A helical minibinder against an SCO1 family electron transport protein

The surface that the binder covers on this SCO1 family electron transport protein is made of several short stretches of helix and their adjoining loops, with a mixture of nonpolar, polar and charged side chains. The binder, 64 residues long, lays two helices across it. All structures and binding outcomes described here come from computation, not from measurement.

Target sequence: MKNTSFNIILLIFTLTLVACSNGKIESNISATVADFEFTDQHNETFSSEQLKGDWWIAYFFYTNCKMVCPQTTANIVNVQATLRDAGMTPPIIGFSVDPDFDTPAVLQDFAAIYDANFENMTFLTGYDFDKIKELSNKSFKTVLDGGGPEDHVYAHSTSFFLINPKGEVIKRYDGLSKLDYENLIADAKKVM

Starting binder: SLKEEIIQILRAEAKEAVKAATYYWDRMEAVPDKDSDEYKYNRAMSMYYYGRKHRLFRPIAALR

The predicted pose of the binder on its target:
């Protein structure tokens, strides 16, 4: 009887530890994503509440970027495909930093060019620039600054972010570096 | 419609430009010496194809 009761207590203890852990991921950032309710590429409301309880991935983009920003989208779609091949489909969220230009219809065409799979990848718009600037600065600890309203040129992070089920940003990766975003894939395999 | 057909052609060509840009980007990333001719060539080709993708994508937005 003592050994049976001890085994039950030990099992309960181990289950609770796993549920409260970020797994084996060494964090390099500590931030919390503010609650949001934005518009997706299907012109439907997307709430941050839908992400609670899931590990998820985020990045910042805009469709009118001419230079290196497009490579982050190609890379995050490669991350999506690689995770899917490993049996994982975490939510992947793209936050547009140019919401006035990036309408739902424009986002659909953009995603199609990169073969993004909408099953678990969502592109968000439906807010103003001040809103996404605040989210970038406070929730992701990264700089977002705009050119003028006429040129749609933005200075934004090219990082990928890993967010835990509590909505905490726990790790940042260089989205332009294959070696570094392969670490995102490895970390996802540890916890997803 | 003819408009939707044009959009699909532009999307297909833009998709191929993305694939080409990504191919050259990945080759550039694999080159250790950023001053080498190999690095500079792959960087230039990647940037050329991103420029092509942008020029193909712009008309799609205008047609919507």
């Amino acid at each position: 009887m003592k050994n049976t009761s001890f085994n039950i207590i030990l099992l309960i203890f181990t289950l609770t530890l796993v549920a409260c852990s970020n797994g084996k991921i060494e964090s390099n950032i500590s931030a919390t994503v503010a609650d949001f309710e934005f518009t997706d590429q299907h012109n439907e409301t997307f709430s941050s509440e839908q992400l609670k309880g899931d590990w998820w991935i985020a990045y910042f983009f805009y469709t009118n970027c001419k230079m290196v920003c497009p490579q982050t989208t190609a890379n995050i779609v490669n991350v999506q495909a690689t995770l899917r091949d490993a049996g994982m489909t975490p939510p992947i969220i793209g936050f547009s930093v140019d919401p006035d230009f990036d309408t739902p219809a424009v986002l659909q065409d953009f995603a199609a060019i990169y073969d993004a799979n909408f099953e678990n990848m969502t592109f968000l718009t439906g807010y103003d620039f001040d809103k996404i600037k605040e989210l970038s600065n406070k929730s992701f600890k990264t700089v977002l600054d705009g050119g003028g309203p006429e040129d749609h040129v933005y200075a934004h992070s090219t990082s990928f972010f890993l967010i835990n089920p509590k909505g905490e940003v726990i790790k940042r990766y260089d989205g332009l570096s294959k070696l570094d975003y392969e670490n995102l894939i490895a970390d996802a395999k540890k916890v997803m | 419609s003819l408009k939707e057909e044009i959009i699909q052609i532009l999307r297909a060509e833009a998709k191929e430009a993305v694939k080409a840009a990504t191919y050259y980007w990945d080759r550039m990333e694999a080159v250790p010496d950023k001053d080498s001719d190999e690095y500079k060539y792959n960087r230039a080709m990647s940037m050329y194809y991103y420029g092509r993708k942008h020029r193909l994508f712009r008309p799609i937005a205008a047609l919507r």

Each trial makes one substitution in the binder and is judged against the incumbent, the best design up to that point.

Trial 1. Leucine is put in place of Ala14, which rests against target Ile113 from the binder's first helix. Predicted binding is much weaker. Leucine reaches the same isoleucine and gains no other partner, which suggests that the space suits a methyl group and is crowded by a branched chain.

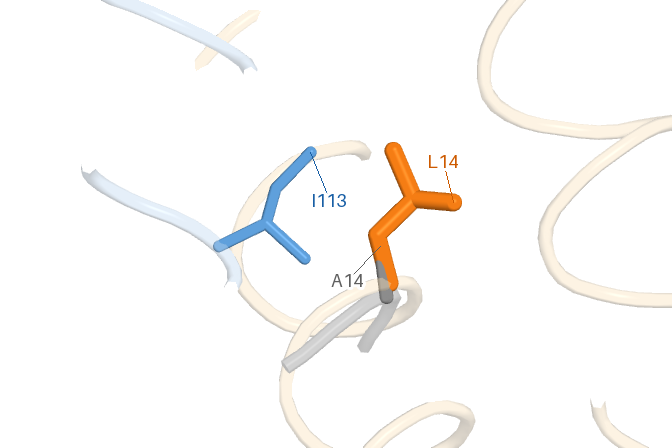
Leucine in place of Ala14 beside Ile113, with the old side chain gray, the new one orange and the target's residues blue. Dashes in these pictures mark polar contacts in a single prediction; a bond that most other predictions lack is treated as absent in the text.

Trial 2. Arginine takes the place of Tyr50, a second-helix residue that lies on target Pro70 and Gln71 and hydrogen-bonds to the glutamine. The variant is a poorer predicted binder. Arginine bonds to the backbone of target Met67 instead, and binder Lys53 also loses touch with Pro70. One backbone bond apparently does not repay the loss of an aromatic face.

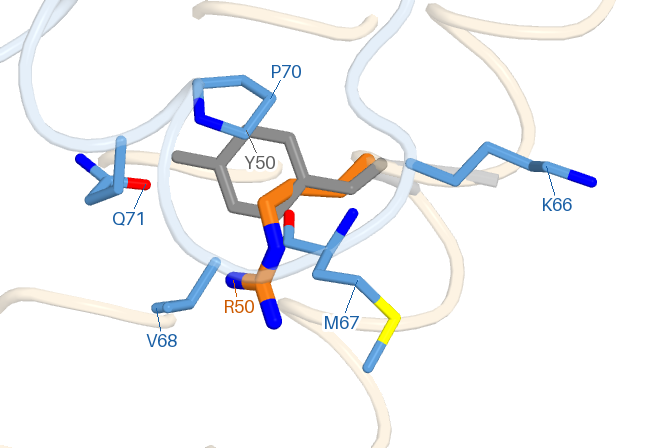
Arginine in place of Tyr50, with target Met67, Pro70 and Gln71.

Trial 3. In the first helix, proline stands in place of Arg11, which forms a salt bridge with target Asp109. This is expected to reduce affinity greatly. Proline only grazes target Ile113, and added packing by binder Ala61 and Arg64 does not compensate. The lost charge pair is a likely cause, and proline, lacking an amide hydrogen, may also disturb the helix.

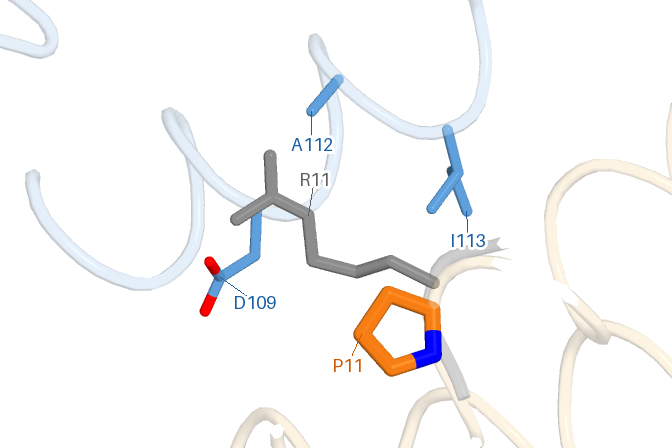
Proline in place of Arg11, with target Asp109, Ala112 and Ile113.

Trial 4. Glutamate is tried in place of Ala61, which brushes target Phe101 and Val106 from the end of the second helix. The design is predicted to bind worse. Glutamate does pack against Val106, but a carboxylate is probably ill suited to these nonpolar neighbors, particularly with target Asp109 nearby.

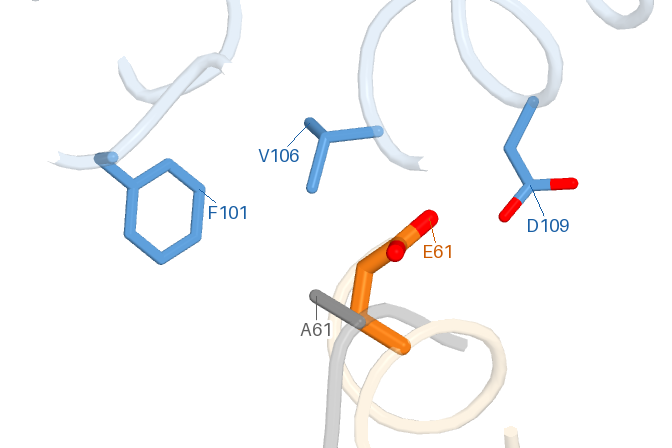
Glutamate in place of Ala61, with target Phe101, Val106 and Asp109.

Trial 5. Phenylalanine goes in place of His54, a second-helix residue touching Asn64 and Lys66 in a target loop. Predicted binding is essentially unchanged, and histidine is kept. The new ring meets the same two residues, so the polar atoms of the imidazole seem to contribute little.

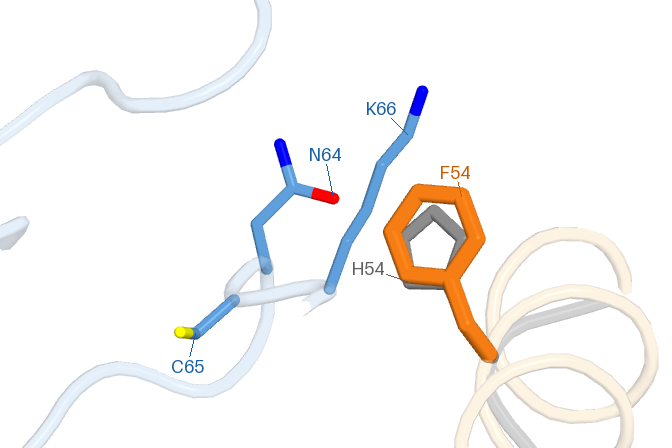
Phenylalanine in place of His54, with target Asn64, Cys65 and Lys66.

Trial 6. Glutamate in place of Arg11 reverses the charge of a residue paired with target Asp109. The result is a far poorer predicted binder. Glutamate packs against target Ile113, but its negative charge sits close to that of Asp109. Since glutamate, unlike proline, is comfortable in a helix, the two trials together point to the value of the salt bridge.

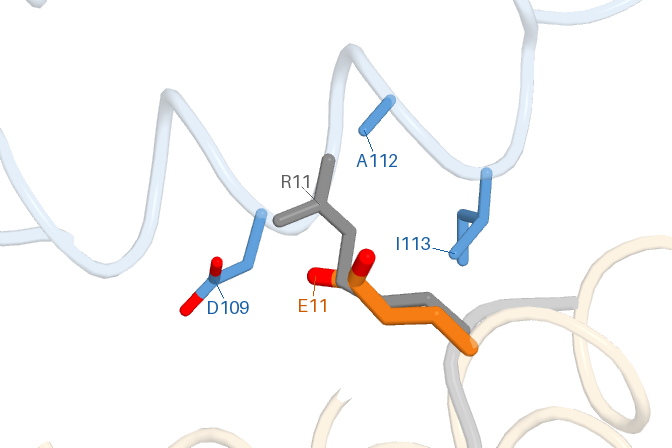
Glutamate in place of Arg11, with target Asp109, Ala112 and Ile113.

Trial 7. Phenylalanine is set in place of Ile60, which leans on target Asp109 from late in the second helix. Predicted binding is weaker. The ring has that same single partner, and the contacts offer no clear explanation for the decline.

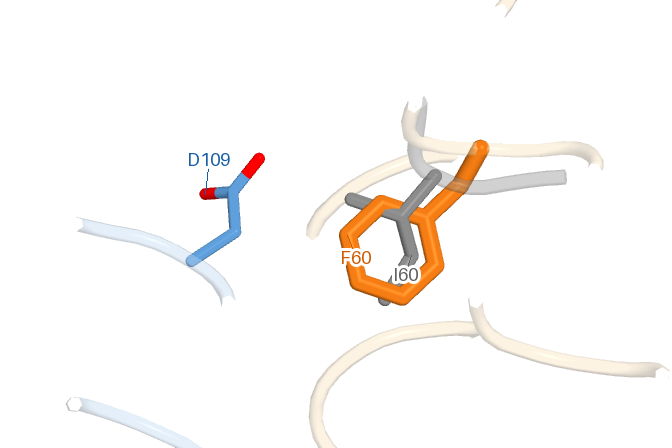
Phenylalanine in place of Ile60, beside target Asp109.

Trial 8. The substitution is phenylalanine in place of Val18, a first-helix residue that meets target Tyr114. The variant is predicted to bind much worse. The ring touches more of the target, adding Ala74 and Ile113, while binder His54 gains a hydrogen bond to target Asn64 and binder Lys15 loses its packing against target Asp115. The extra bulk may wedge the helix out of position, so more contact need not mean a better fit.

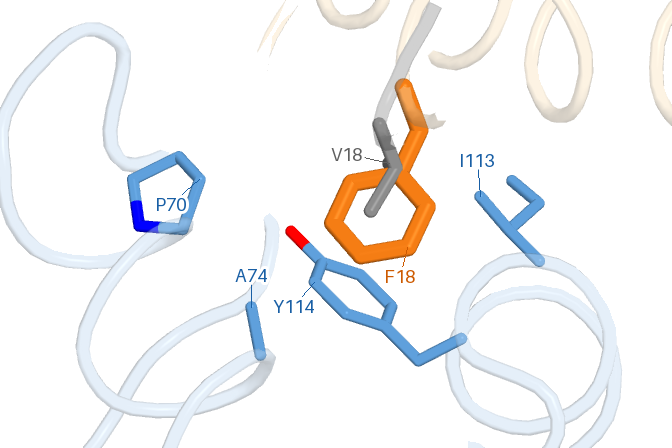
Phenylalanine in place of Val18, with target Ala74, Ile113 and Tyr114.

Trial 9. Asparagine takes the place of Trp25, which spreads from the first helix over target Val68, Gln71 and Leu176 and hydrogen-bonds to the leucine's backbone. The change is expected to reduce affinity. Only the packing against Gln71 survives, presumably because the small amide cannot span the surface that the indole covers.

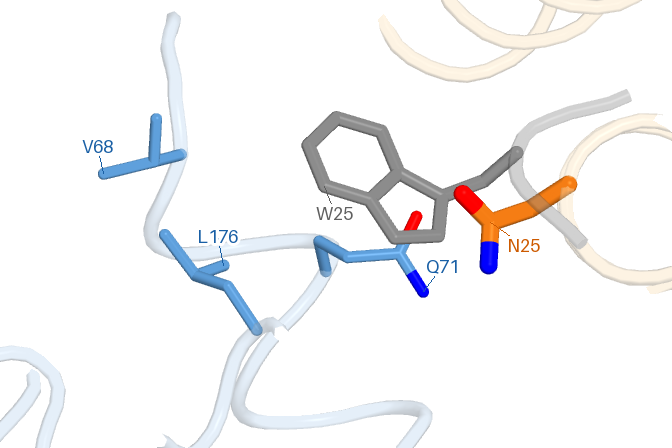
Asparagine in place of Trp25, with target Val68, Gln71 and Leu176.

Trial 10. Aspartate is put in place of His54, the neighbor of target Asn64 and Lys66. This is a better predicted binder, and it becomes the incumbent. Aspartate packs only against Lys66, binder Arg58 now lies near that like-charged lysine, and binder Lys53 comes off target Pro70. No salt bridge appears at position 54, but a negative charge between two positive ones may help, which would also explain why neutral phenylalanine makes no difference.

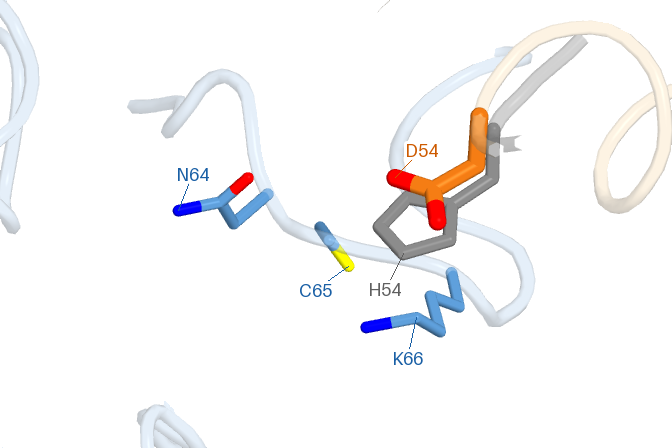
Aspartate in place of His54, with target Asn64, Cys65 and Lys66.

Trial 11. Tryptophan goes in place of Tyr50, whose ring covers target Pro70 and Gln71 and whose hydroxyl bonds to the latter. Predicted binding is stronger, and the substitution joins Asp54 in the incumbent. The indole keeps both contacts and a hydrogen bond to Gln71 while extending to target Ala74 and Tyr114. Binder Val18 also picks up target Ile113. The larger ring seems to fill available nonpolar space without giving up the polar anchor.

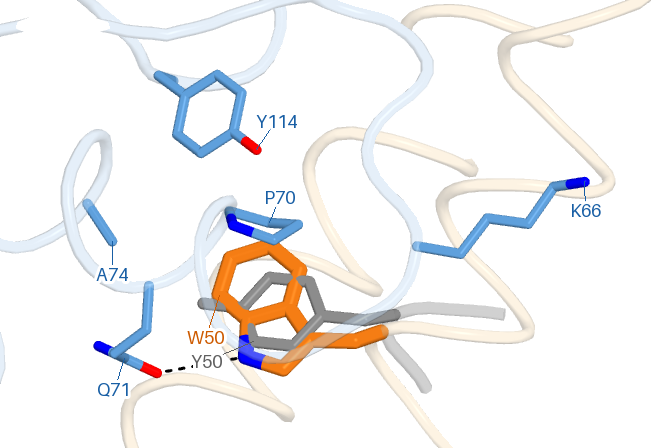
Tryptophan in place of Tyr50, with target Pro70, Gln71, Ala74 and Tyr114.

Trial 12. Arginine is tried in place of Trp50, which spans target Pro70, Gln71, Ala74 and Tyr114. A large reduction in affinity is expected. Arginine again bonds to the backbone of target Met67 and keeps only Pro70 of the former partners. Binder Thr22 gains a hydrogen bond to Gln71, but binder Val18, Glu29 and Met47 each lose a contact. The order tryptophan, tyrosine, arginine is consistent with a site that rewards aromatic area.

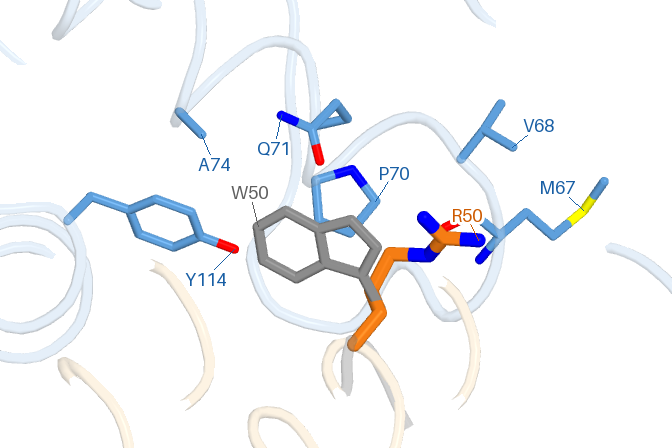
Arginine in place of Trp50, with target Met67, Pro70, Gln71, Ala74 and Tyr114.

Trial 13. Glutamate stands in place of Val18, now in contact with both Ile113 and Tyr114 of the target. Predicted binding is far weaker. The modelled complex is too uncertain for new contacts to be described, though burying a charge against these nonpolar side chains would plausibly be costly. Phenylalanine and glutamate are both larger than valine, so size may matter as well.

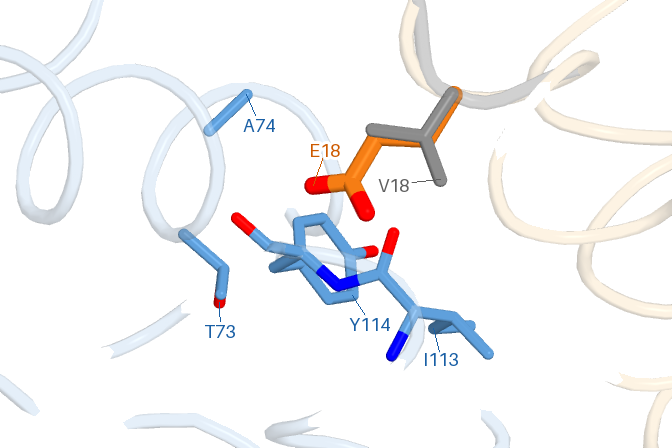
Glutamate in place of Val18, overlaid on the earlier design's pose, with target Ala74, Ile113 and Tyr114.

Trial 14. Isoleucine is set in place of Lys15, which runs from the first helix along target Ile113 and Asp115 and forms a salt bridge with the aspartate. The design is predicted to bind worse. Isoleucine keeps only the Ile113 contact, and binder Arg11 shifts its packing from that residue to target Ala112. Lysine probably serves twice here, with its hydrocarbon stem and its charged tip.

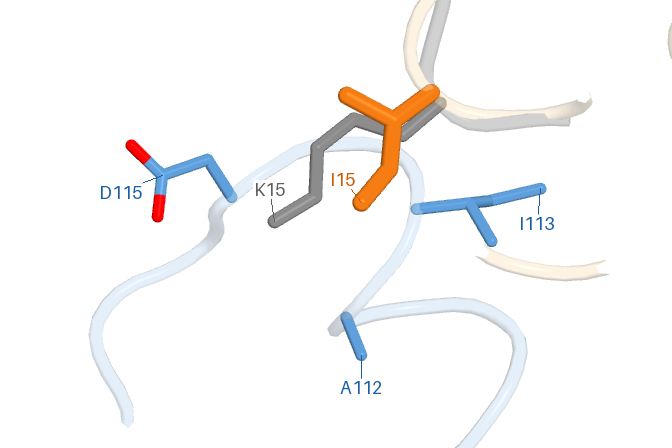
Isoleucine in place of Lys15, with target Ala112, Ile113 and Asp115.

Trial 15. Leucine takes the place of Asp26, a first-helix residue with no consistent contact with the target. The substitution is expected to enhance affinity and is carried into the incumbent. Leucine packs against target Lys178. Next to it, binder Trp25 gains target Asn75, Lys178 and Tyr181 while giving up its bond to the Leu176 backbone, and both Trp25 and binder Met47 leave target Val68. The benefit may come from covering the lysine's hydrocarbon stem, from the resettled tryptophan, or from both.

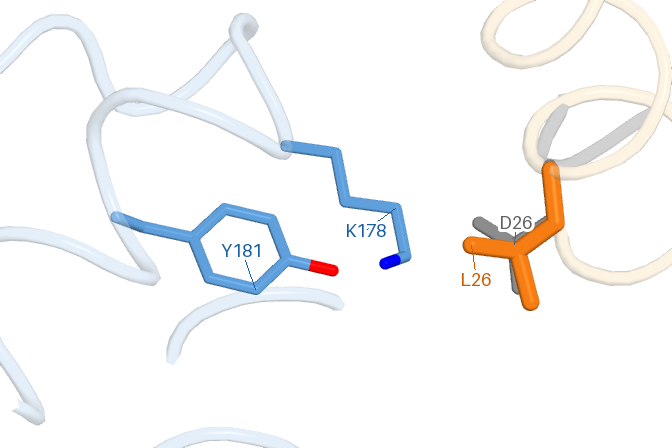
Leucine in place of Asp26, with target Lys178 and Tyr181.

Trial 16. Leucine is put in place of Phe57, which sits in the second helix against target Thr63, Asp109, Phe110 and Ile113. The variant is a much poorer predicted binder. Leucine loses Thr63 but retains the other three, and binder Arg11 adds packing against Asp109. So large an effect suggests that the site needs the reach and flat shape of the ring as well as its hydrophobicity.

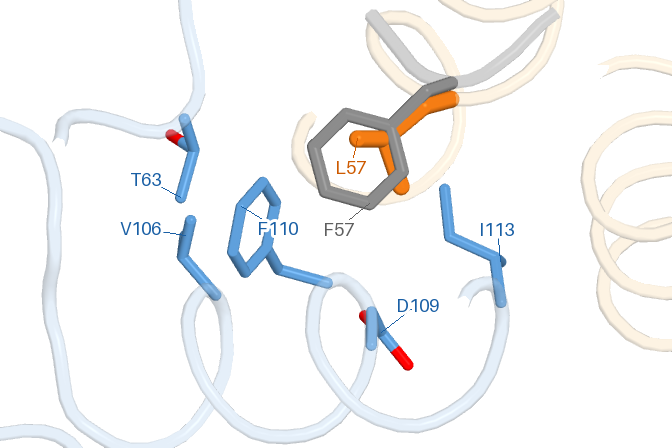
Leucine in place of Phe57, with target Thr63, Asp109, Phe110 and Ile113.

The best design overall is that of trial 15, which carries Leu26, Trp50 and Asp54. It is a far better predicted binder than the starting design, and its interface is modelled with confidence.

Final binder: SLKEEIIQILRAEAKEAVKAATYYWLRMEAVPDKDSDEYKYNRAMSMYYWGRKDRLFRPIAALR

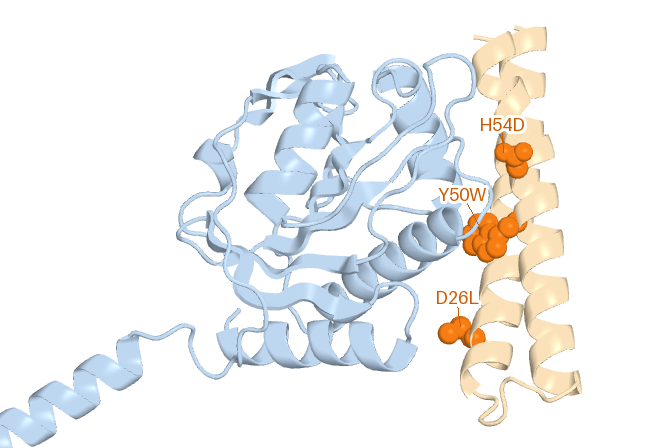
The final complex, with the target pale blue, the binder pale orange and the side chains that differ from the start as orange spheres.

For this target, the predictions favor three aromatic anchors on the binder: phenylalanine at 57 against target Phe110 and Ile113, tryptophan at 50 over target Pro70, Gln71, Ala74 and Tyr114, and tryptophan at 25 toward target Leu176 and Tyr181. Small nonpolar residues, alanine at 14 and valine at 18, suit the close approach to target Ile113 and Tyr114. Charges are best matched to the target's own, with binder Arg11 facing Asp109, binder Lys15 facing Asp115, and aspartate at 54 beside Lys66. At the margin, leucine is preferred to aspartate at 26, next to target Lys178.

The predictions disfavor added bulk at binder positions 14, 18 and 60, glutamate at 11, 18 or 61, proline at 11, loss of the positive charge at 15, and giving up the ring at 25, 50 or 57.